The site on this tail protein, a metagenomic sequence that may represent a single domain, asks a binder to satisfy both signs of charge at once. Its loops and strands mix aspartates with arginines, a lysine and a few nonpolar side chains, and any charged group that loses water on binding needs a replacement partner.

Target sequence: MARVTRTITSDAFTDPVKLSGYFNLSISGTWTGTITVQRSFDLGDTWHDVDTFTANTEEYGLEPEHTNAVYYRIGAKSSAFTGGSCNLRLSN

Starting nanobody (VHH): QVQLVETGGGLVQAGGSLRLSCATSGFTYSNAINGWYRQAPGKERELVASIFYDGGTLYADSVKGRFTISRDNAKNTISLEMNSLKPDDTAVYYCNIRDSLRPDYSNWGQGTQVTVSS

Backbone model:
């Protein structure tokens, strides 16, 4: 069981969470900007964009790696959050 | 002026313990990532441990269960408790504090030498 959440009012990301297989994401609230999902293959040292969203979303993803740890985070990159308050969750 | 000062290194026998400390000044990030890295001769600098905004921690497999990273925001310090040290842990250890939104790996202190003898 893995879960991270964060409510953001400026550019920021959740803490990383280890995910494998199917997982859920949630973006909710009253906000403007672009939310980005990222993953890391080096223990959260560097991050790669996976997907972006510009509206509230309830969605699932799939991490196919079974052997090596893959970490995910969700948030707003520099200058990507333009207003409001956004609730973010990654879980499985 | 921002400074990163690592202390606590030294010579220790295998199986021993050390506690590294990193004093910082002038760093406040809403998305701070605090980390310890190490570099052995002839090798690339590698991430050893990280502590993130909400207190989550990640460790390299080679140190998991033996090392513990901690942060005291009131004192602007980051610590690395190292137990059950092995000769392979011999390296210069560096701390780094960075903004996860715009990571800057150009600002390093002098590091602190850890030498583990067998």
């Amino acid at each position: 069981m893995a879960r991270v959440t964060r409510t953001i009012t400026s550019d920021a990301f959740t803490d990383p969470v280890k995910l494998s297989g199917y997982f859920n994401l949630s973006i909710s609230g009253t906000w403007t900007g672009t939310i980005t999902v990222q993953r890391s293959f080096d223990l959260g040292d560097t991050w790669h964009d996976v997907d972006t969203f510009t509206a509230n979303t309830e969605e699932y993803g799939l991490e196919p790696e079974h052997t090596n740890a893959v970490y995910y985070r969700i948030g707003a990159k520099s200058s990507a959050f333009t207003g409001g308050s956004c609730n973010l969750r990654l879980s499985n | 002026q921002v400074q990163l000062v690592e202390t606590g290194g030294g010579l220790v026998q295998a199986g021993g313990s050390l506690r590294l400390s990193c004093a910082t000044s002038g760093f406040t990030y809403s998305n701070a990532i605090n980390g310890w890295y190490r570099q052995a001769p002839g090798k690339e600098r590698e991430l050893v441990a990280s502590i993130f905004y909400d207190g989550g921690t990640l460790y390299a497999d080679s140190v998991k269960g033996r090392f513990t990273i901690s942060r005291d925001n009131a004192k602007n310090t980051i610590s690395l408790e190292m137990n059950s040290l092995k000769p392979d842990d011999t390296a210069v250890y560096y701390c780094n504090i960075r903004d996860s939104l715009r990571p800057d790996y150009s600002n390093w202190g002098q590091g602190t030498q850890v030498t583990v003898s067998s």

All structures and outcomes are computed predictions, with nothing measured in the laboratory. Numbering runs sequentially along each chain, rather than by an antibody scheme.

Initially, the nanobody's CDR1 meets target Arg6, and its CDR2 backbone hydrogen-bonds to target Asp15. Framework Tyr37 and Leu47 join CDR3 Arg98 and Tyr105 around target Asp45. Each trial mutates the parent sequence, meaning the best design so far.

Trial 1, Tyr53→Leu/Tyr59→Pro/Arg102→Ile, is computed to be unfavorable. In the parent sequence, CDR2 Tyr53 rests against target Arg6 and bonds through its backbone to target Asp15, while CDR2 Tyr59 and CDR3 Arg102 only graze the target. The variant cannot be placed reliably, and no single mutation can be blamed.

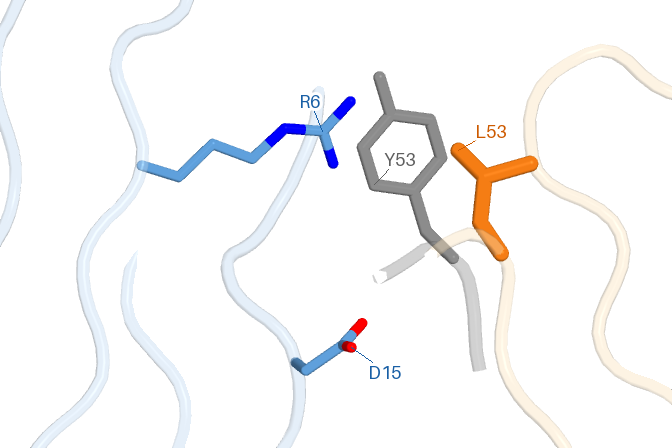
Tyr53→Leu is shown with target Arg6 and Asp15, with the old side chain gray, the new one orange and target residues blue. Here and below, any dashes link polar atoms that lie close in one sampled model; the text goes by what most predictions agree on, which may be fewer bonds.

In trial 2, the Phe52→Leu variant is predicted to bind more weakly. The CDR2 phenyl ring lies against target Asp15 and Pro16. Leucine yields no dependable model of the complex, suggesting that hydrophobicity alone does not replace the broad, flat ring.

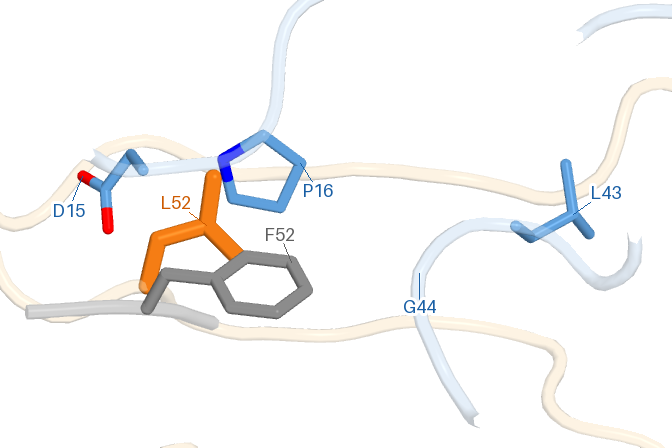
Phe52→Leu is shown with target Asp15, Pro16, Leu43 and Gly44.

Phe52→Asn, in trial 3, is computed to be unfavorable. Asparagine still touches target Asp15 and Pro16, but binder Gly55 loses its backbone hydrogen bond to that aspartate. The ring may therefore help position the neighboring CDR2 backbone.

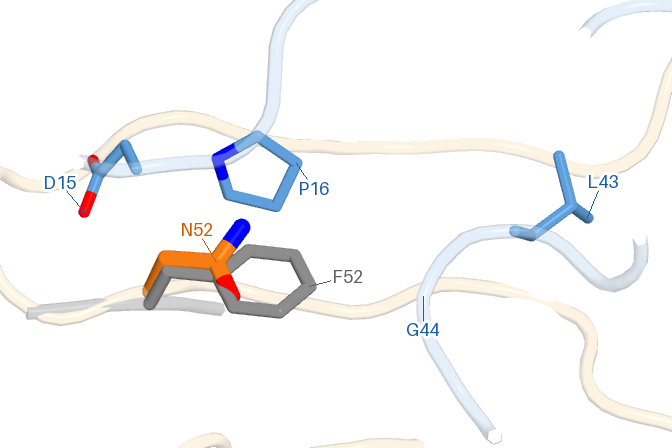
Phe52→Asn appears beside target Asp15, Pro16, Leu43 and Gly44.

With Tyr53→Trp, the trial 4 design is predicted to bind far more weakly. No reliable binding geometry emerges. The larger indole may fit poorly where tyrosine meets target Arg6, disturbing the backbone bond to target Asp15.

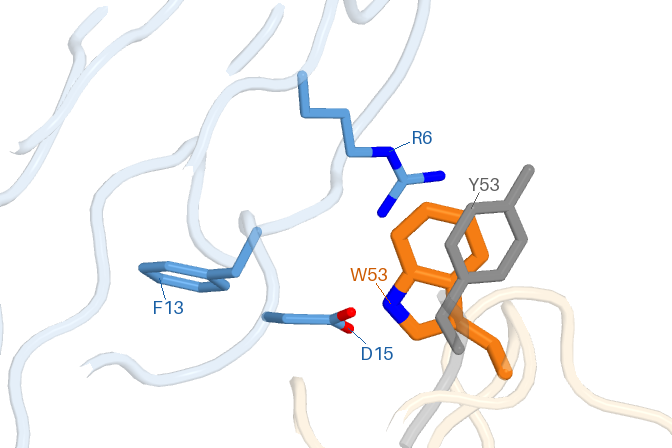
Tyr53→Trp is shown with target Arg6, Phe13 and Asp15.

Trial 5, Tyr59→Asp/Tyr105→Val, leaves predicted binding essentially unchanged and is not retained. Neither new residue keeps a steady contact, so Tyr59's light touch on target Leu43 and Tyr105's hydrogen bonds to target Asp45 disappear. Binder Arg98 gains a bond to the backbone of that aspartate, which may compensate.

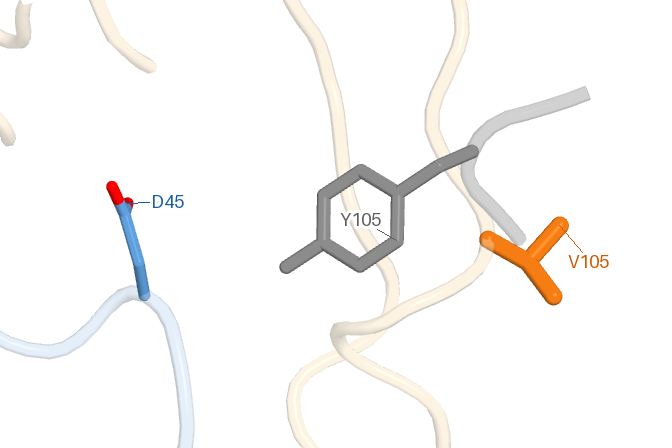
Tyr105→Val appears beside target Asp45.

Asn31→Asp/Phe52→Tyr/Tyr53→Ser, in trial 6, is computed to be strongly unfavorable. CDR1 Asn31 originally hydrogen-bonds to target Arg6 and the target Asp11 backbone, while the two CDR2 rings cover target Arg6, Asp15 and Pro16. The variant has no trustworthy placement, so contacts cannot identify the damaging mutation.

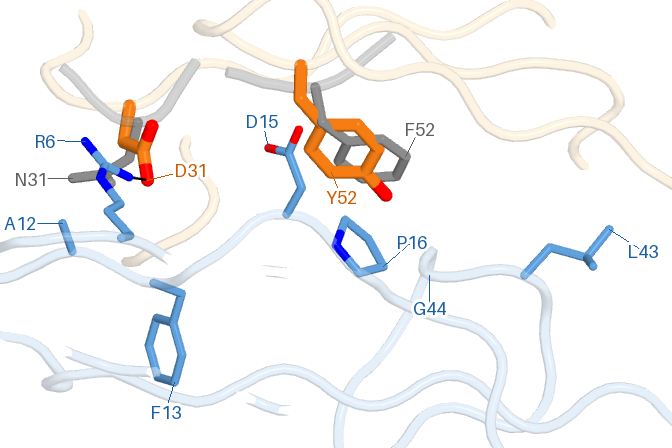
Phe52→Tyr and Asn31→Asp are shown with target residues including Arg6, Ala12, Asp15 and Pro16.

In trial 7, Phe52→Ile/Leu101→Val gives a design predicted to bind more weakly. The nanobody sits differently, with Ile52 against target Pro16, Leu43 and Tyr71. In CDR3, Leu101's packing against target Asp11, Phe13 and Lys77 gives way to Val101 touching target Arg6 and pairing backbones with target Phe13. These β-branched side chains may suit the original arrangement poorly, although their effects are not separated.

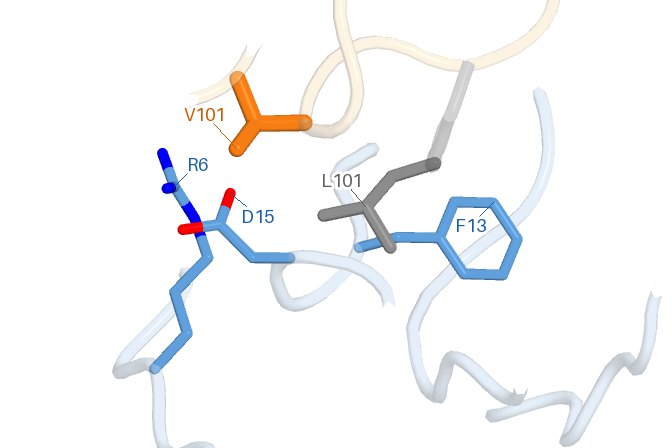
Leu101→Val is shown with target Arg6, Phe13 and Asp15, with the old binder superimposed on the new pose.

Trial 8, Asn31→Asp/Asp54→Glu, is computed to be favorable and becomes the parent sequence. Asp31 turns the hydrogen bond with target Arg6 into a salt bridge and bonds to the backbone of target Phe13 instead of Asp11. In CDR2, Glu54 keeps the backbone bond to target Asp15 and also reaches target Arg6. Charge pairing plausibly helps, as may a longer side chain that can hold its carboxylate farther from target Asp15, but neither mutation is tested alone.

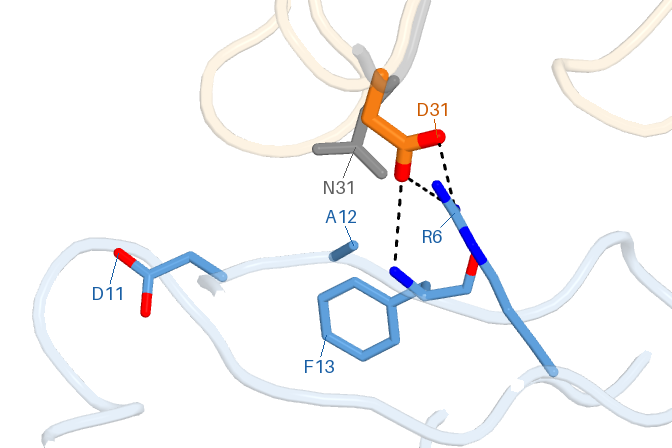
Asn31→Asp appears beside target Arg6, Asp11, Ala12 and Phe13.

The trial 9 variant, Asp31→Asn/Phe52→Leu/Tyr59→Trp, is predicted to bind far more weakly. It removes the charge paired with target Arg6, replaces the ring over target Pro16 and enlarges a residue that only brushes target Leu43. No dependable complex results. The loss is consistent with trial 2, perhaps compounded by the missing salt bridge.

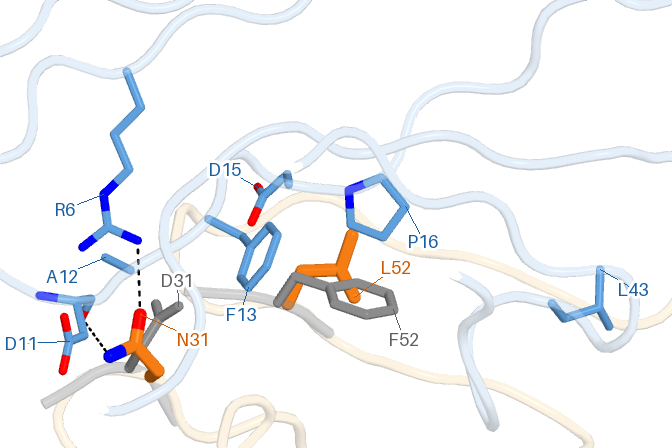
Asp31→Asn and Phe52→Leu are shown with target residues including Arg6, Phe13, Asp15 and Pro16.

With Gly56→Thr, the trial 10 design is predicted to bind more tightly, and the mutation is carried forward. Glycine at this CDR2 position offers target Asp15 only a backbone hydrogen bond. Threonine keeps it, adds a side-chain hydrogen bond and nestles against target Asp15 and Pro16, while binder Phe52 gains contact with target Gly44. The gain belongs to this one mutation, probably because its hydroxyl suits the carboxylate and its methyl group suits the proline.

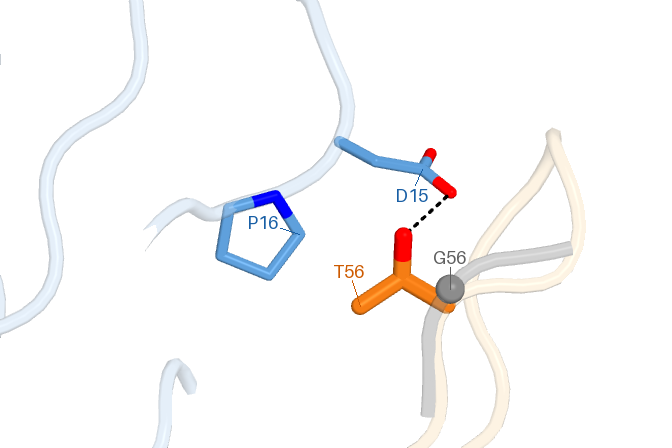
Gly56→Thr appears beside target Asp15 and Pro16.

Tyr53→Ser/Leu101→Ala/Asp104→Glu, in trial 11, is computed to be favorable, and all three mutations enter the parent sequence. Ser53 replaces aromatic packing with side-chain hydrogen bonds to target Arg6 and Asp15. Where Leu101 touched target Asp11 and Phe13, Ala101 touches target Asp11 and Lys77 and pairs backbones with target Ser78. CDR3 position 104 has no steady contact before or after. Elsewhere, binder Leu47 gains contact with target Leu43, and binder Arg98 replaces Tyr105 in bonding to the target Asp45 backbone.

Smaller side chains may let the loops approach closely enough for these bonds, though the credit cannot be divided. Since Asp31 and Ser53 are now both accommodated, Tyr52 becomes the likeliest cause of the loss in trial 6, albeit in a different background.

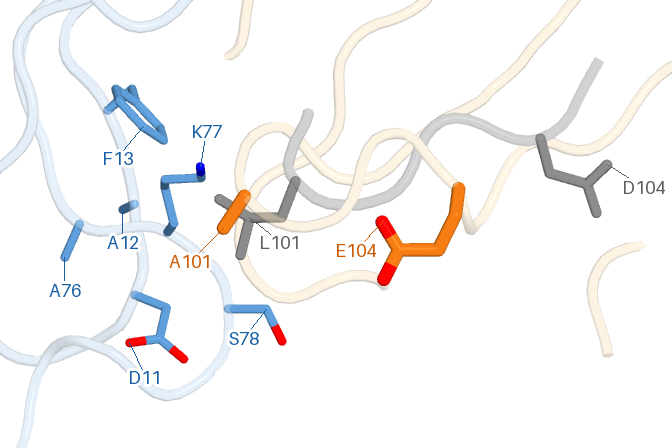
Leu101→Ala and Asp104→Glu are shown with target residues including Asp11, Phe13, Lys77 and Ser78.

Trial 12, Phe52→Glu/Glu54→Asn/Arg102→Gly, is computed to be highly unfavorable. In the current parent sequence, Glu54 forms a salt bridge with target Arg6 despite lying near target Asp15, and Arg102 hydrogen-bonds to target Ser78. The variant, which cannot be positioned with confidence, lacks both side chains. It also exchanges the Phe52 ring for a carboxylate that could repel target Asp15.

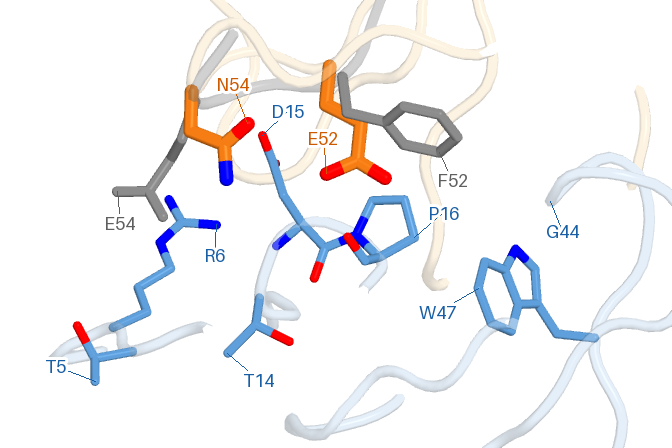
Phe52→Glu and Glu54→Asn are superimposed on the earlier design's pose, near target Arg6, Asp15, Pro16 and Gly44.

In trial 13, the Phe52→Leu/Ser100→Pro design is predicted to bind much more weakly. Its placement is uncertain. CDR3 Ser100 normally bonds through its backbone to target Arg73, and proline may distort that segment, adding to the cost already seen for leucine at position 52.

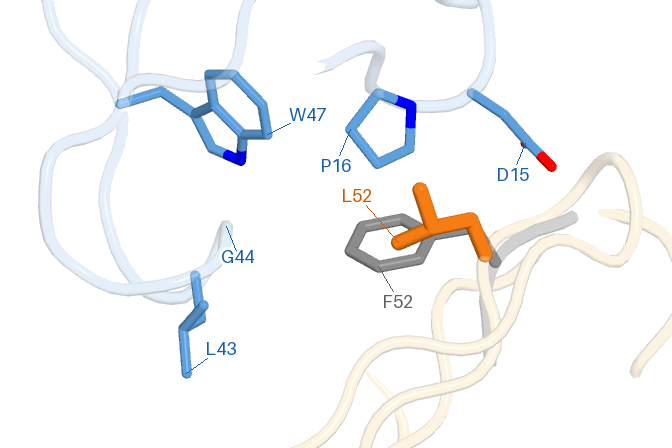
Phe52→Leu is superimposed on the earlier design's pose, near target Asp15, Pro16, Leu43, Gly44 and Trp47.

Ser100→Asp, in trial 14, is computed to be unfavorable. Aspartate trades the backbone bond to target Arg73 for a salt bridge and touches target Phe13, while binder Ala101 loses contact with target Lys77. The new ion pair may not repay the lost contacts and the cost of stripping water from a carboxylate.

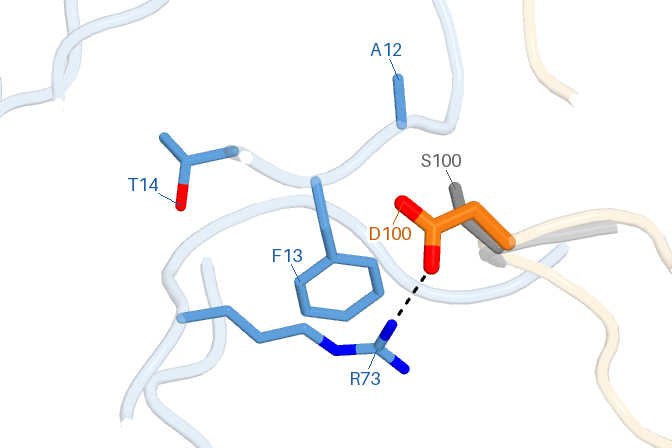
Ser100→Asp appears beside target Ala12, Phe13, Thr14 and Arg73.

With Ser53→Leu/Glu54→Lys, the trial 15 design is predicted to bind far more weakly. Leucine cannot make serine's side-chain hydrogen bonds and only skims target Arg6 and Asp15. Lysine keeps the backbone bond to target Asp15 but forms no salt bridge with it, and the bridge to target Arg6 is gone. Binder Arg102 also loses its bond to target Ser78. Together, the mutations appear to dismantle much of the polar network.

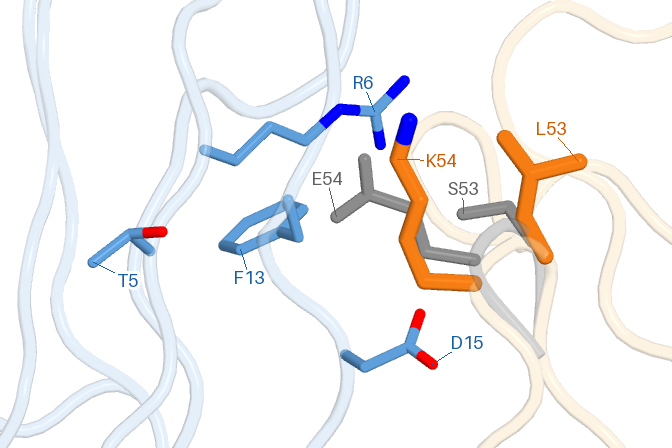
Glu54→Lys and Ser53→Leu are shown with target Thr5, Arg6, Phe13 and Asp15.

Trial 16, Leu58→Ser/Arg98→His, is computed to be strongly unfavorable. CDR2 Leu58 covers a nonpolar patch of target Pro16, Leu43 and Tyr71. Binder Arg98 forms a salt bridge with target Asp45 and bonds to the target backbone at Gly44 and Asp45. The variant gives no reliable complex. Serine is probably too small and polar for the patch, and histidine too short and weakly charged for the bridge, but either loss could dominate.

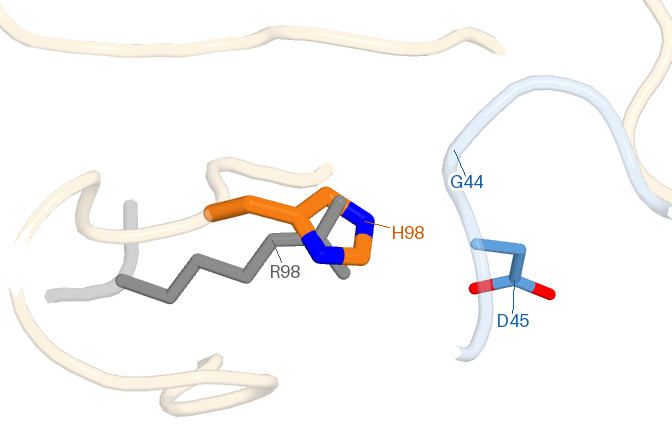
Arg98→His appears beside target Gly44 and Asp45.

The best design is that of trial 11, which carries Asn31→Asp/Tyr53→Ser/Asp54→Glu/Gly56→Thr/Leu101→Ala/Asp104→Glu. It is predicted to bind far more tightly than the starting nanobody, with a confidently modelled interface.

Final sequence: QVQLVETGGGLVQAGGSLRLSCATSGFTYSDAINGWYRQAPGKERELVASIFSEGTTLYADSVKGRFTISRDNAKNTISLEMNSLKPDDTAVYYCNIRDSARPEYSNWGQGTQVTVSS

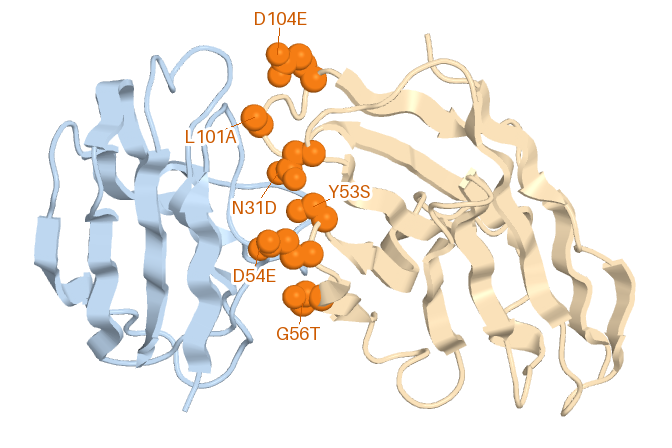
The whole final complex shows the target in pale blue and the binder in pale orange, with side chains that differ from the start as orange spheres.

Against this target, the predictions favor a polar network around target Arg6 and Asp15. Acidic residues at binder positions 31 and 54 pair with the arginine, while small hydroxyl-bearing residues at 53 and 56 join the CDR2 backbone around the aspartate. Of these, only Thr56 has a benefit established in isolation. Binder Phe52 and Leu58 supply nonpolar packing around target Pro16, and binder Arg98, supported by Tyr37 and Leu47, holds target Asp45. Small residues at binder positions 100 and 101 accompany backbone bonds to target Arg73 and Ser78, whereas binder Tyr59 and Tyr105 appear replaceable.

The predictions disfavor every tested variant lacking Phe52, as well as tryptophan at 53 and aspartate at 100, despite the latter's salt bridge. On the evidence of combined mutations only, they also discourage leucine at 53, lysine at 54, proline at 100 and the joint loss of Leu58 and Arg98.